The site on this target, a bacterial DUF4411 family protein, poses a mixed chemical problem. Its helices and loops place acidic and basic side chains beside hydrophobic patches, so a partner has to suit both charge and shape. The binder is a 63-residue minibinder that meets the site with two helices.

Target: MYVLDTNVISNLHKNYYRKRFVSLWEAFDQLVAGGEITSTREAYHELHDGAPGGDTEWAKANERLFTTPDAKEGAFVGKIYSVAHFQANIEKQKLFKGGRNADAFIVARAYAIGGTVVTMERLKPHAVKVPNICDHFKIPYLDLEGFMESEGWEF

Starting binder: MSKEELEEVVTEASFDVEGDLLVIVFELWDKGEISDKQKFALALLLIRGFNEFRRKAKKVINS

Folding the sequences together gives this model.
């Protein structure tokens, strides 16, 4: 089961037009119907803070995939922000934007369900992004190419 | 019980309590009973409060 970061959802809709990438979207929509795709309510809201588009329309039509945290997720969010390196990021950067930050919730969702995070972010030394959190807690993650490869997608 | 075992038990219990409280905050928010700002403020208070609790508890246990 895959937990999608906001940037994957946006990238798919912006770079792979449904009318031009019919087989890609058929394969993706089958994963959704099969219960293999999820994300978090915080990611839903982060998407909608941006410009309206195909990604925000898709998220609204599939709102059920974006859930609020359960007790296991909530505890893991606490564990993420108990690490000083990650807590400093939420205090400095996200507070100015109303505190919306899906990163910890995406990773916590993957932890709770035994899933794999999919993100466009790359692992960078000293960064505090999704790959850094996943690497620290040994949560599996893939970039978009890795996701397509994991599903055997060739179109 | 060793200091290491006691610290672990206290720490894990604190994450469980923190998680339960965060769930309540997010459930209220999802129901529309609190605003986005209230959800963020409450979540941040819980995160910071339990981080401070764990820091103080660790200090006492290892003193």
């Amino acid at each position: 089961m895959y937990v999608l970061d906001t940037n994957v959802i946006s990238n798919l809709h912006k770079n792979y037009y449904r009318k031009r990438f019919v087989s890609l979207w058929e394969a993706f929509d089958q994963l959704v119907a099969g219960g293999e795709i999820t994300s978090t309510r915080e990611a839903y809201h982060e998407l909608h803070d941006g410009a309206p588009g195909g990604d925000t329309e898709w998220a609204k039509a599939n709102e059920r995939l974006f859930t609020t945290p359960d007790a296991k997720e909530g505890a893991f969010v606490g564990k993420i922000y108990s690490v000083a390196h990650f807590q400093a990021n939420i205090e400095k950067q996200k507070l100015f934007k109303g505190g919306r930050n899906a990163d910890a919730f995406i990773v916590a969702r993957a932890y709770a369900i035994g899933g794999t995070v999919v993100t466009m972010e790359r692992l960078k030394p000293h960064a505090v992004k999704v790959p850094n959190i996943c690497d620290h807690f040994k949560i599996p993650y893939l970039d978009l190419e890795g996701f397509m490869e994991s599903e055997g997608w060739e179109f | 019980m060793s200091k290491e075992e006691l610290e672990e038990v206290v720490t894990e219990a604190s994450f469980d309590v923190e998680g339960d409280l965060l769930v309540i905050v997010f459930e209220l928010w999802d129901k529309g009973e609190i605003s986005d700002k209230q959800k963020f403020a409450l979540a941040l208070l819980l995160i910071r409060g339990f981080n401070e609790f764990r820091r103080k508890a660790k200090k006492v246990i290892n003193s």

All structures and binding effects described here are computed, not measured. Replaced residues always belong to the binder, and each design is made from, and compared with, the best design so far, initially the starting binder.

## Design 1: position 30

Q: Asp30, in helix 1, forms a salt bridge with target Arg41 and rests against target Thr68. What does Asp30Gly do?

A: Predicted binding is much weaker. Glycine keeps no steady contact, and losing the charge pair probably matters, as may glycine's low helix propensity.

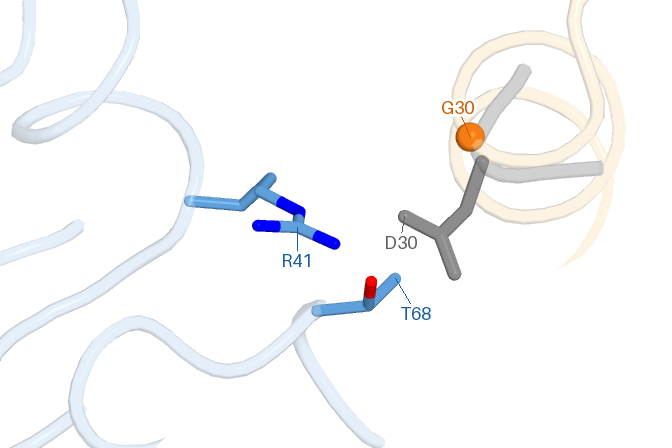
Asp30Gly near target Arg41 and Thr68, with the old side chain gray, the new one orange and target residues blue. Only one of the repeated predictions is pictured each time, with dashes for its possible hydrogen bonds; the text follows the consensus of the predictions, so the two can differ.

## Design 2: positions 30, 39 and 48

Q: Binder Asp30, Lys39 and Arg48 pair with target Arg41, Glu42 and Glu91, respectively. How does Asp30Val + Lys39Met + Arg48Lys fare?

A: It gives far weaker predicted binding, and no reliable placement. Valine and methionine cannot form salt bridges, a plausible cause, though the replacements cannot be judged separately.

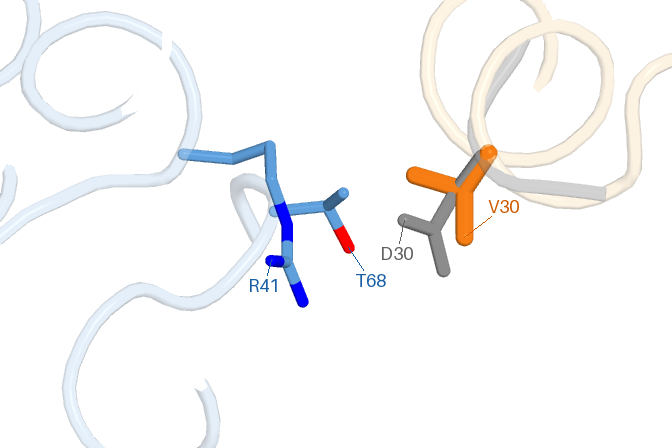
Asp30Val, overlaid on the earlier design's pose, near target Arg41 and Thr68.

## Design 3: position 15

Q: Phe15, in helix 1, lies against target Gly78, Lys79 and Ser82. What follows from Phe15Glu?

A: Predicted binding becomes much weaker, and the binder's position is uncertain. Gly78 has no side chain and leaves a flat patch of helix, which probably suits a ring better than a carboxylate, despite the neighboring lysine.

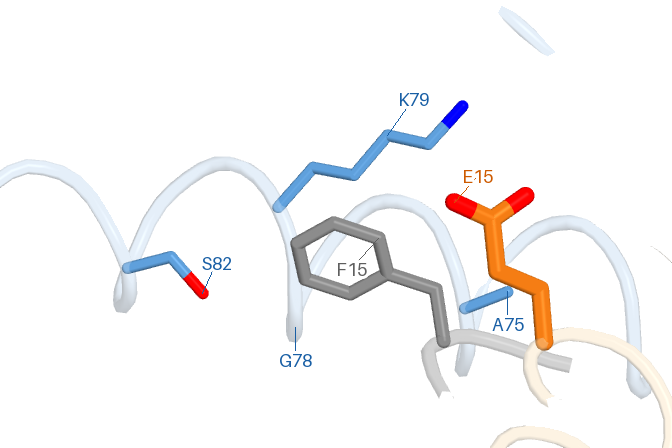
Phe15Glu near target Gly78, Lys79 and Ser82.

## Design 4: positions 22, 48 and 51

Q: Binder Leu22 contacts target Gly74, Arg48 pairs with target Glu91, and Asn51 hydrogen-bonds to the backbone of target Tyr81. What about Leu22His + Arg48Leu + Asn51Ser?

A: Much weaker binding is predicted. His22 only grazes Gly74, Leu48 and Ser51 merely brush target Gln87, and binder Asp30 loses its packing against target Thr68. The lost packing and polar bonds may all contribute.

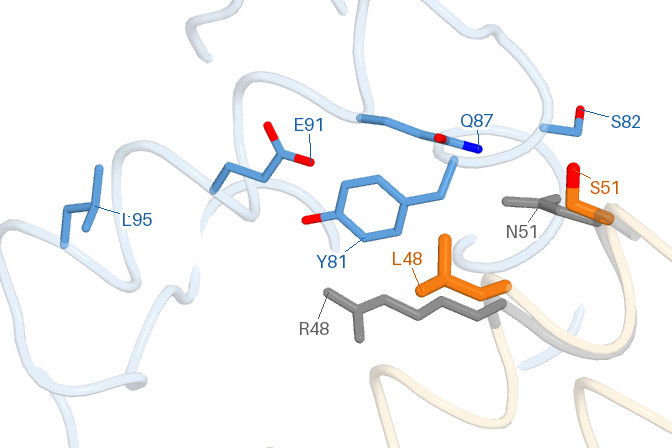
Arg48Leu and Asn51Ser near target Tyr81, Gln87 and Glu91.

## Design 5: positions 29, 40 and 47

Q: Binder Trp29 rests against target Arg41, His45 and Thr68, Phe40 against target Leu95, and Ile47 against target Tyr81. How does Trp29Gln + Phe40Ser + Ile47Lys compare?

A: Its predicted binding is far weaker. Gln29 and Ser40 hardly reach the target. Lys47 keeps the Tyr81 contact and pairs with target Glu91, and binder Asp30 gains a hydrogen bond to Thr68, but these apparently cannot offset the lost hydrophobic surface.

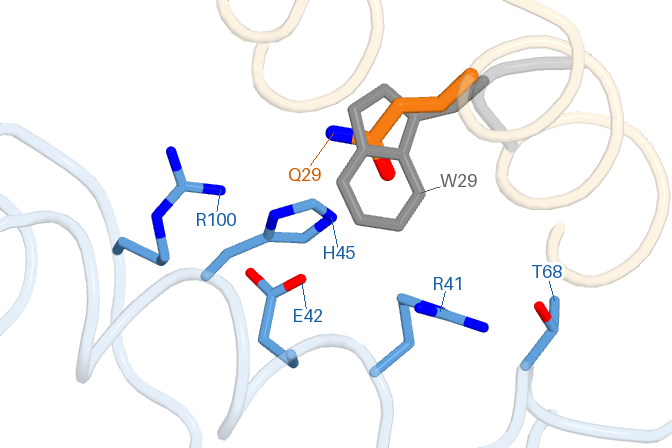
Trp29Gln near target Arg41, His45 and Thr68.

## Design 6: positions 15, 26 and 36

Q: Binder Phe15 covers the target's Gly78 patch, Phe26 contacts target Pro69 and Phe105, and Asp36 pairs with target Arg100. What does Phe15Trp + Phe26Ile + Asp36Leu do?

A: Predicted binding is much weaker, with no dependable pose. Reshaped packing and a removed charge are both possible causes.

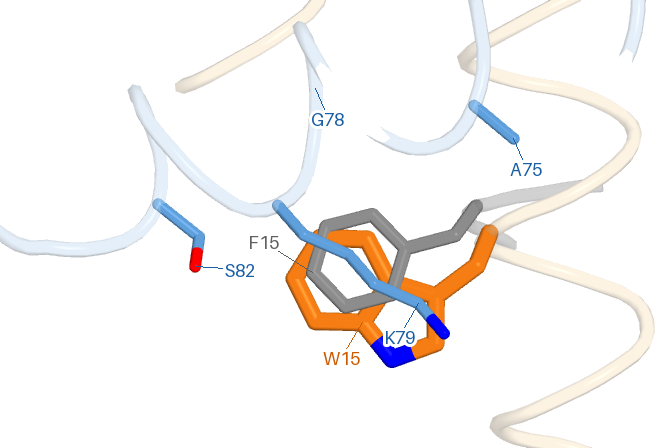
Phe15Trp near target Gly78, Lys79 and Ser82.

## Design 7: position 18

Q: Glu18, in helix 1, makes only slight contact with target Gly78. What is the effect of Glu18Lys?

A: The result is far weaker predicted binding and an unsettled pose. The old contact does not explain this, but a positive charge near target Lys79 could be repulsive.

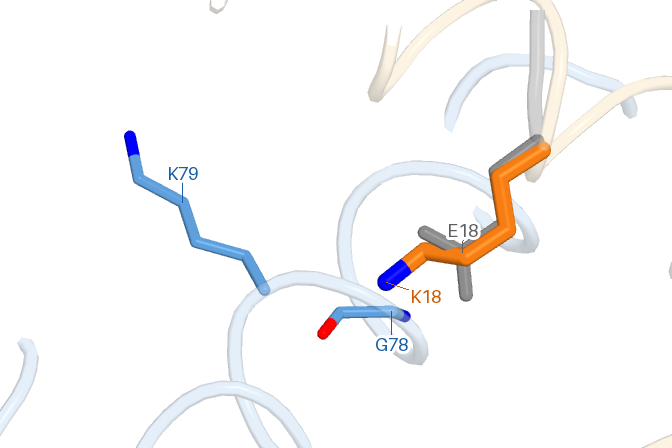
Glu18Lys near target Gly78 and Lys79.

## Design 8: positions 15, 40 and 51

Q: Binder Phe15 meets the target's Gly78 patch, Phe40 target Leu95, and Asn51 the target's Tyr81 backbone. How does Phe15Asn + Phe40Asn + Asn51Lys fare?

A: Binding is predicted to be much weaker, and the binder cannot be placed reliably. Trading rings for small amides probably costs packing, though no single replacement is isolated.

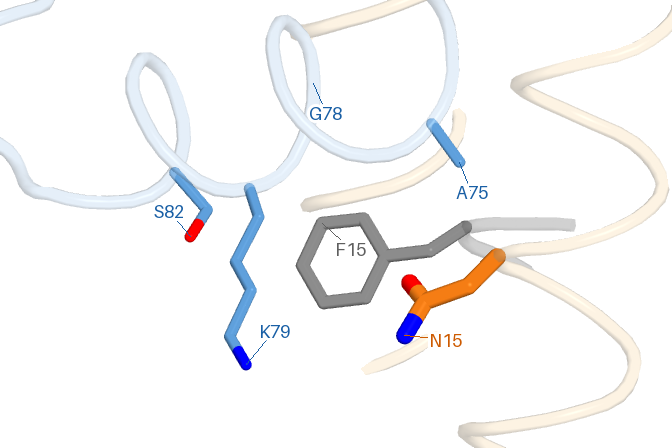
Phe15Asn near target Gly78, Lys79 and Ser82.

## Design 9: position 30

Q: Binder Asp30 engages target Arg41 and Thr68. What happens with Asp30Ser?

A: Predicted binding is weaker, though less severely than with glycine. Serine just brushes Arg41, suggesting that a small polar group cannot stand in for the negative charge.

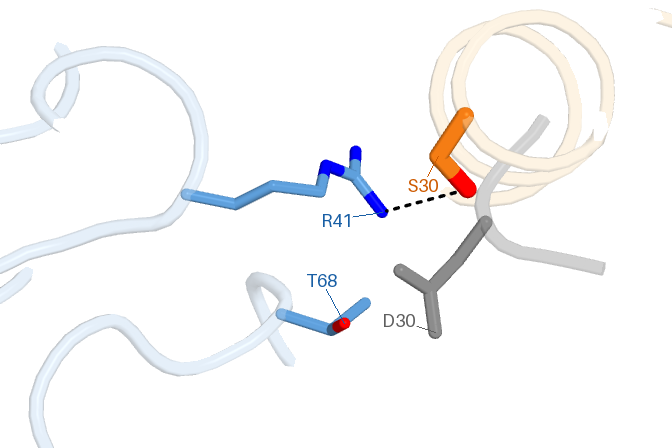
Asp30Ser near target Arg41 and Thr68.

## Design 10: position 15

Q: Binder Phe15 touches target Gly78, Lys79 and Ser82. What does the added hydroxyl of Phe15Tyr do?

A: It makes predicted binding much weaker. Tyrosine keeps those contacts and adds a hydrogen bond to Ser82, while binder Asp30 loses its packing against target Thr68. The contacts do not account for so large a drop.

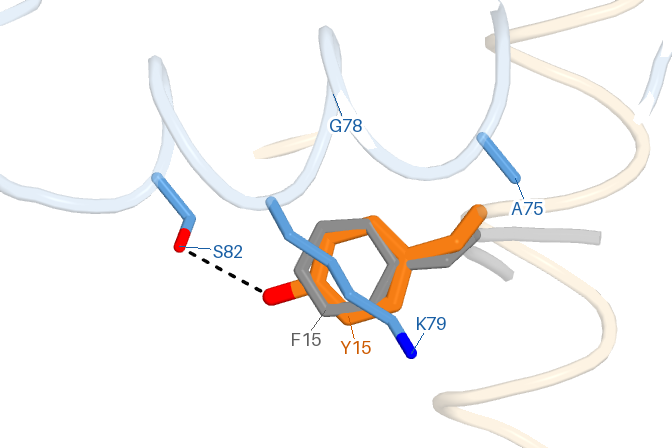
Phe15Tyr near target Gly78, Lys79 and Ser82.

## Design 11: position 29

Q: Trp29, in helix 1, lies against target Arg41, His45 and Thr68. How does Trp29Tyr compare?

A: Predicted binding is essentially unchanged, and the starting binder stays the best design so far. Tyrosine keeps His45 and hydrogen-bonds to target Arg100. Binder Asp30 trades packing against Thr68 for a hydrogen bond, and binder Phe26 loses target Pro69. Gains and losses seem to balance.

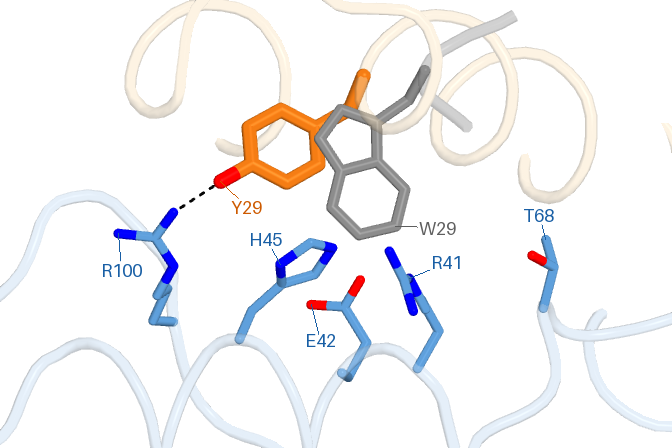
Trp29Tyr near target Arg41, His45, Thr68 and Arg100.

## Design 12: positions 26, 51 and 54

Q: Binder Phe26 contacts target Pro69 and Phe105, Asn51 bonds to the target's Tyr81 backbone, and Arg54 skims target Gly78 and Ser82. What follows from Phe26Asn + Asn51Ser + Arg54His?

A: Far weaker binding is predicted, without a trustworthy pose. An amide may suit the nonpolar Pro69 and Phe105 poorly, but the other replacements could share the cost.

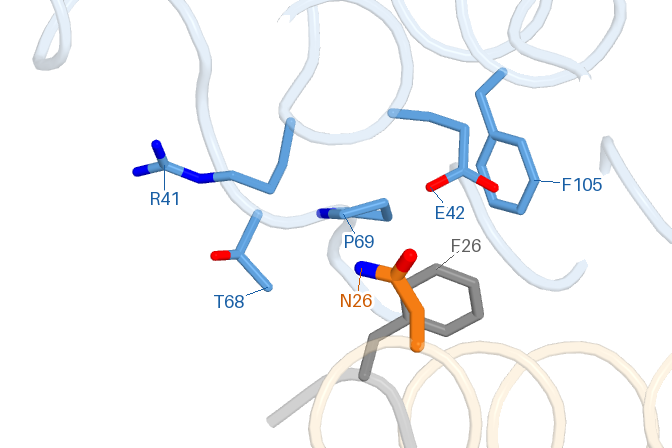
Phe26Asn near target Pro69 and Phe105.

## Design 13: position 15

Q: Binder Phe15 sits over target Gly78, Lys79 and Ser82. What does Phe15Trp do alone?

A: Predicted binding is much weaker and the placement uncertain. The larger ring may not fit, and this replacement could by itself account for the drop in design 6.

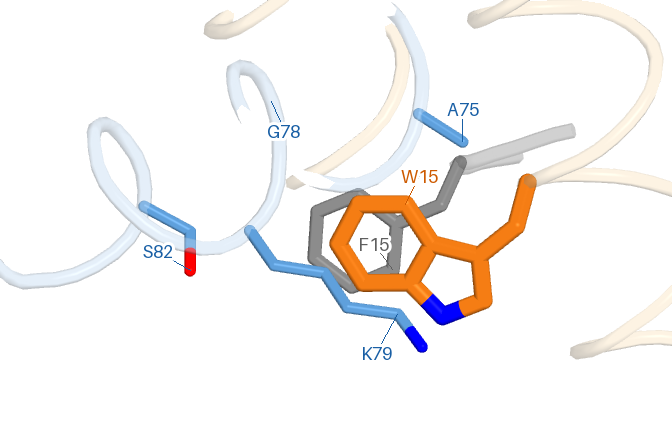
Phe15Trp near target Ala75, Gly78, Lys79 and Ser82.

## Design 14: position 15

Q: With binder Phe15 covering that same Gly78 patch, how does Phe15Asn fare alone?

A: It yields far weaker predicted binding and no settled pose. Asparagine is probably too small and polar to cover the patch, which may suffice to explain design 8.

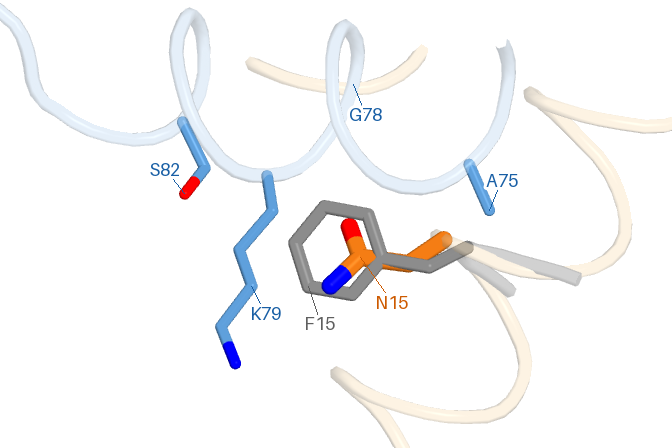
Phe15Asn near target Ala75, Gly78, Lys79 and Ser82.

## Design 15: position 15

Q: Phe15Met swaps the ring against target Gly78, Lys79 and Ser82 for a flexible nonpolar chain. What results?

A: Binding is predicted to be much weaker, with the pose in doubt. Since tyrosine and tryptophan also fare poorly, this spot seems to need phenylalanine's particular shape, beyond being hydrophobic or aromatic.

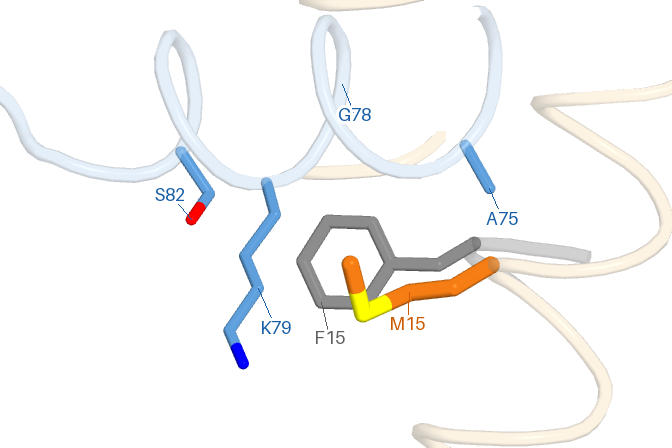
Phe15Met near target Gly78, Lys79 and Ser82.

## Design 16: position 18

Q: Binder Glu18 lightly touches target Gly78. What about Glu18Arg?

A: Predicted binding is far weaker, and no reliable pose emerges. Arginine and lysine behave alike, consistent with charge reversal being unfavorable near target Lys79, although no contact shows this directly.

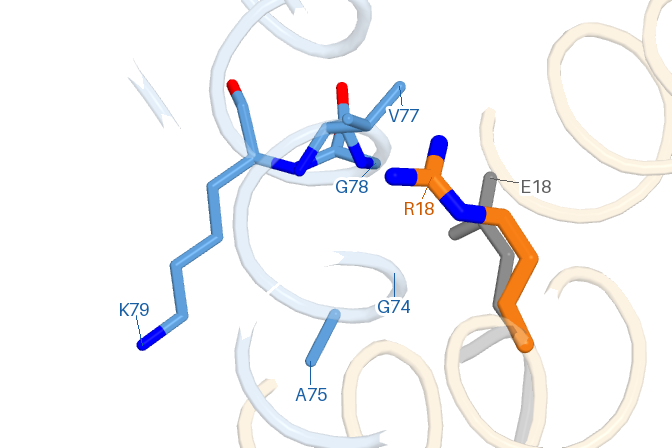
Glu18Arg, overlaid on the earlier design's pose, near target Gly78 and Lys79.

## Design 17: position 26

Q: Phe26, in helix 1, rests against target Pro69 and Phe105. What does Phe26Met do?

A: Predicted binding is stronger, making this the best design so far. Methionine keeps both contacts, and binder Leu22 now meets target Val77. A flexible nonpolar chain may let the helix settle more snugly.

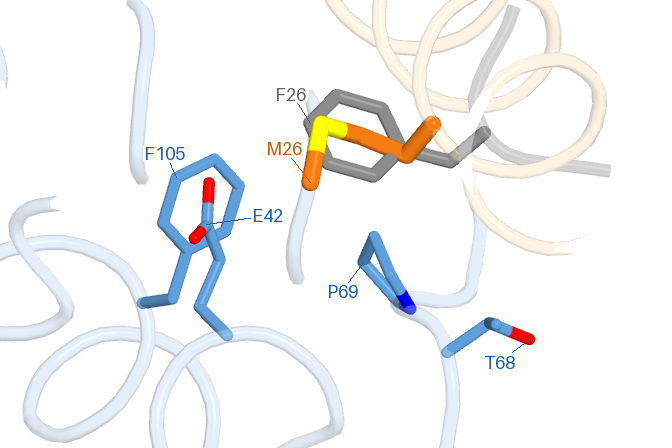
Phe26Met near target Pro69 and Phe105.

## Design 18: positions 27, 43 and 48

Q: Binder Glu27 and Ala43 have no steady target contact, while Arg48 pairs with target Glu91. With Met26 in place, how does Glu27Thr + Ala43Ile + Arg48Lys fare?

A: Stronger binding is predicted, and all three replacements are carried forward. Thr27 makes no lasting contact, Ile43 grazes target Ile90 and Phe105, and Lys48 only brushes Glu91. Binder Leu44 gains contact with Ile90, while binder Asn51 loses contacts with target Ser82 and Gln87. Added hydrophobic packing may outweigh the polar losses, but no single replacement can be credited.

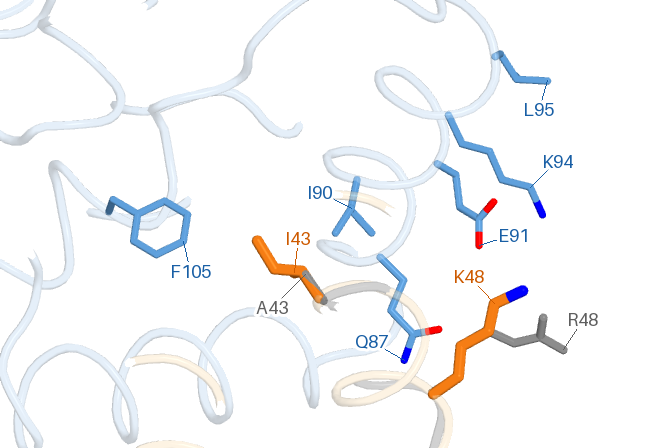
Ala43Ile and Arg48Lys near target Ile90, Glu91 and Phe105.

## Design 19: positions 23, 36 and 39

Q: Binder Val23 touches target Asp70, Asp36 pairs with target Arg100, and Lys39 pairs with target Glu42 while lying near the like-charged Arg100. What does Val23Leu + Asp36Tyr + Lys39Arg do?

A: Predicted binding becomes much weaker. Leu23 adds target Pro69 and Arg39 keeps Glu42, while Tyr36 gives up Arg100 to meet target Gly99 and the Gly98 backbone. Helix 2 gains contacts, but binder Met26 loses Pro69, and binder Trp29 and Asp30 lose their packing and salt bridge with target Arg41. The broken charge pairs are a likely cause, though the replacements are not separated.

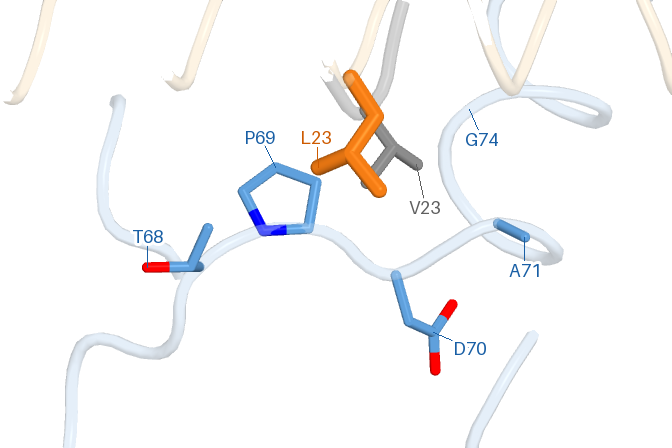
Val23Leu near target Pro69 and Asp70.

## What the target wants

The best overall is design 18, carrying Phe26Met + Glu27Thr + Ala43Ile + Arg48Lys. Its modelled interface is confident, and its predicted binding is much stronger than the starting binder's.

Final binder: MSKEELEEVVTEASFDVEGDLLVIVMTLWDKGEISDKQKFALILLLIKGFNEFRRKAKKVINS

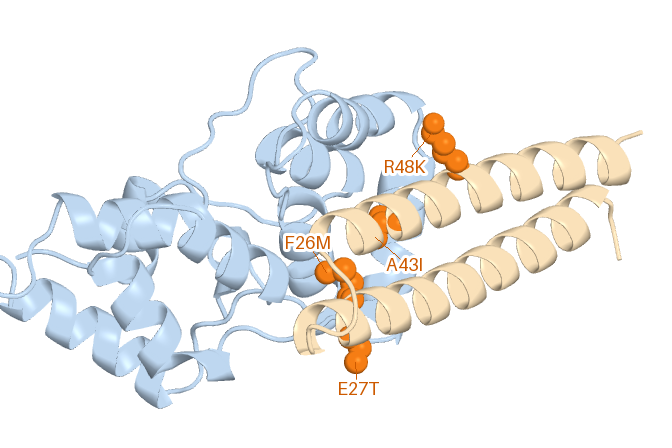
The final complex, with the target pale blue, the binder pale orange and side chains that differ from the start as orange spheres.

On binder helix 1, the predictions favor phenylalanine at 15 over target Gly78, methionine at 26 against target Pro69 and Phe105, tryptophan or tyrosine at 29 beside target His45, and aspartate at 30 facing target Arg41.

The final model also pairs binder Glu12, Asp36 and Lys39 with target Lys79, Arg100 and Glu42, respectively. Nonpolar binder Leu22 meets target Val77, Phe40 and Leu44 meet target Ile90 and Lys94, and Ile47 meets target Tyr81, whose backbone bonds to binder Asn51. None of these is tested alone, so their support is less direct.

The predictions argue against replacing binder Phe15, even with a close relative, putting a positive charge at 18, or removing the negative charge at 30. They favor keeping those residues while refining the nonpolar fit around target Pro69, Ile90 and Phe105.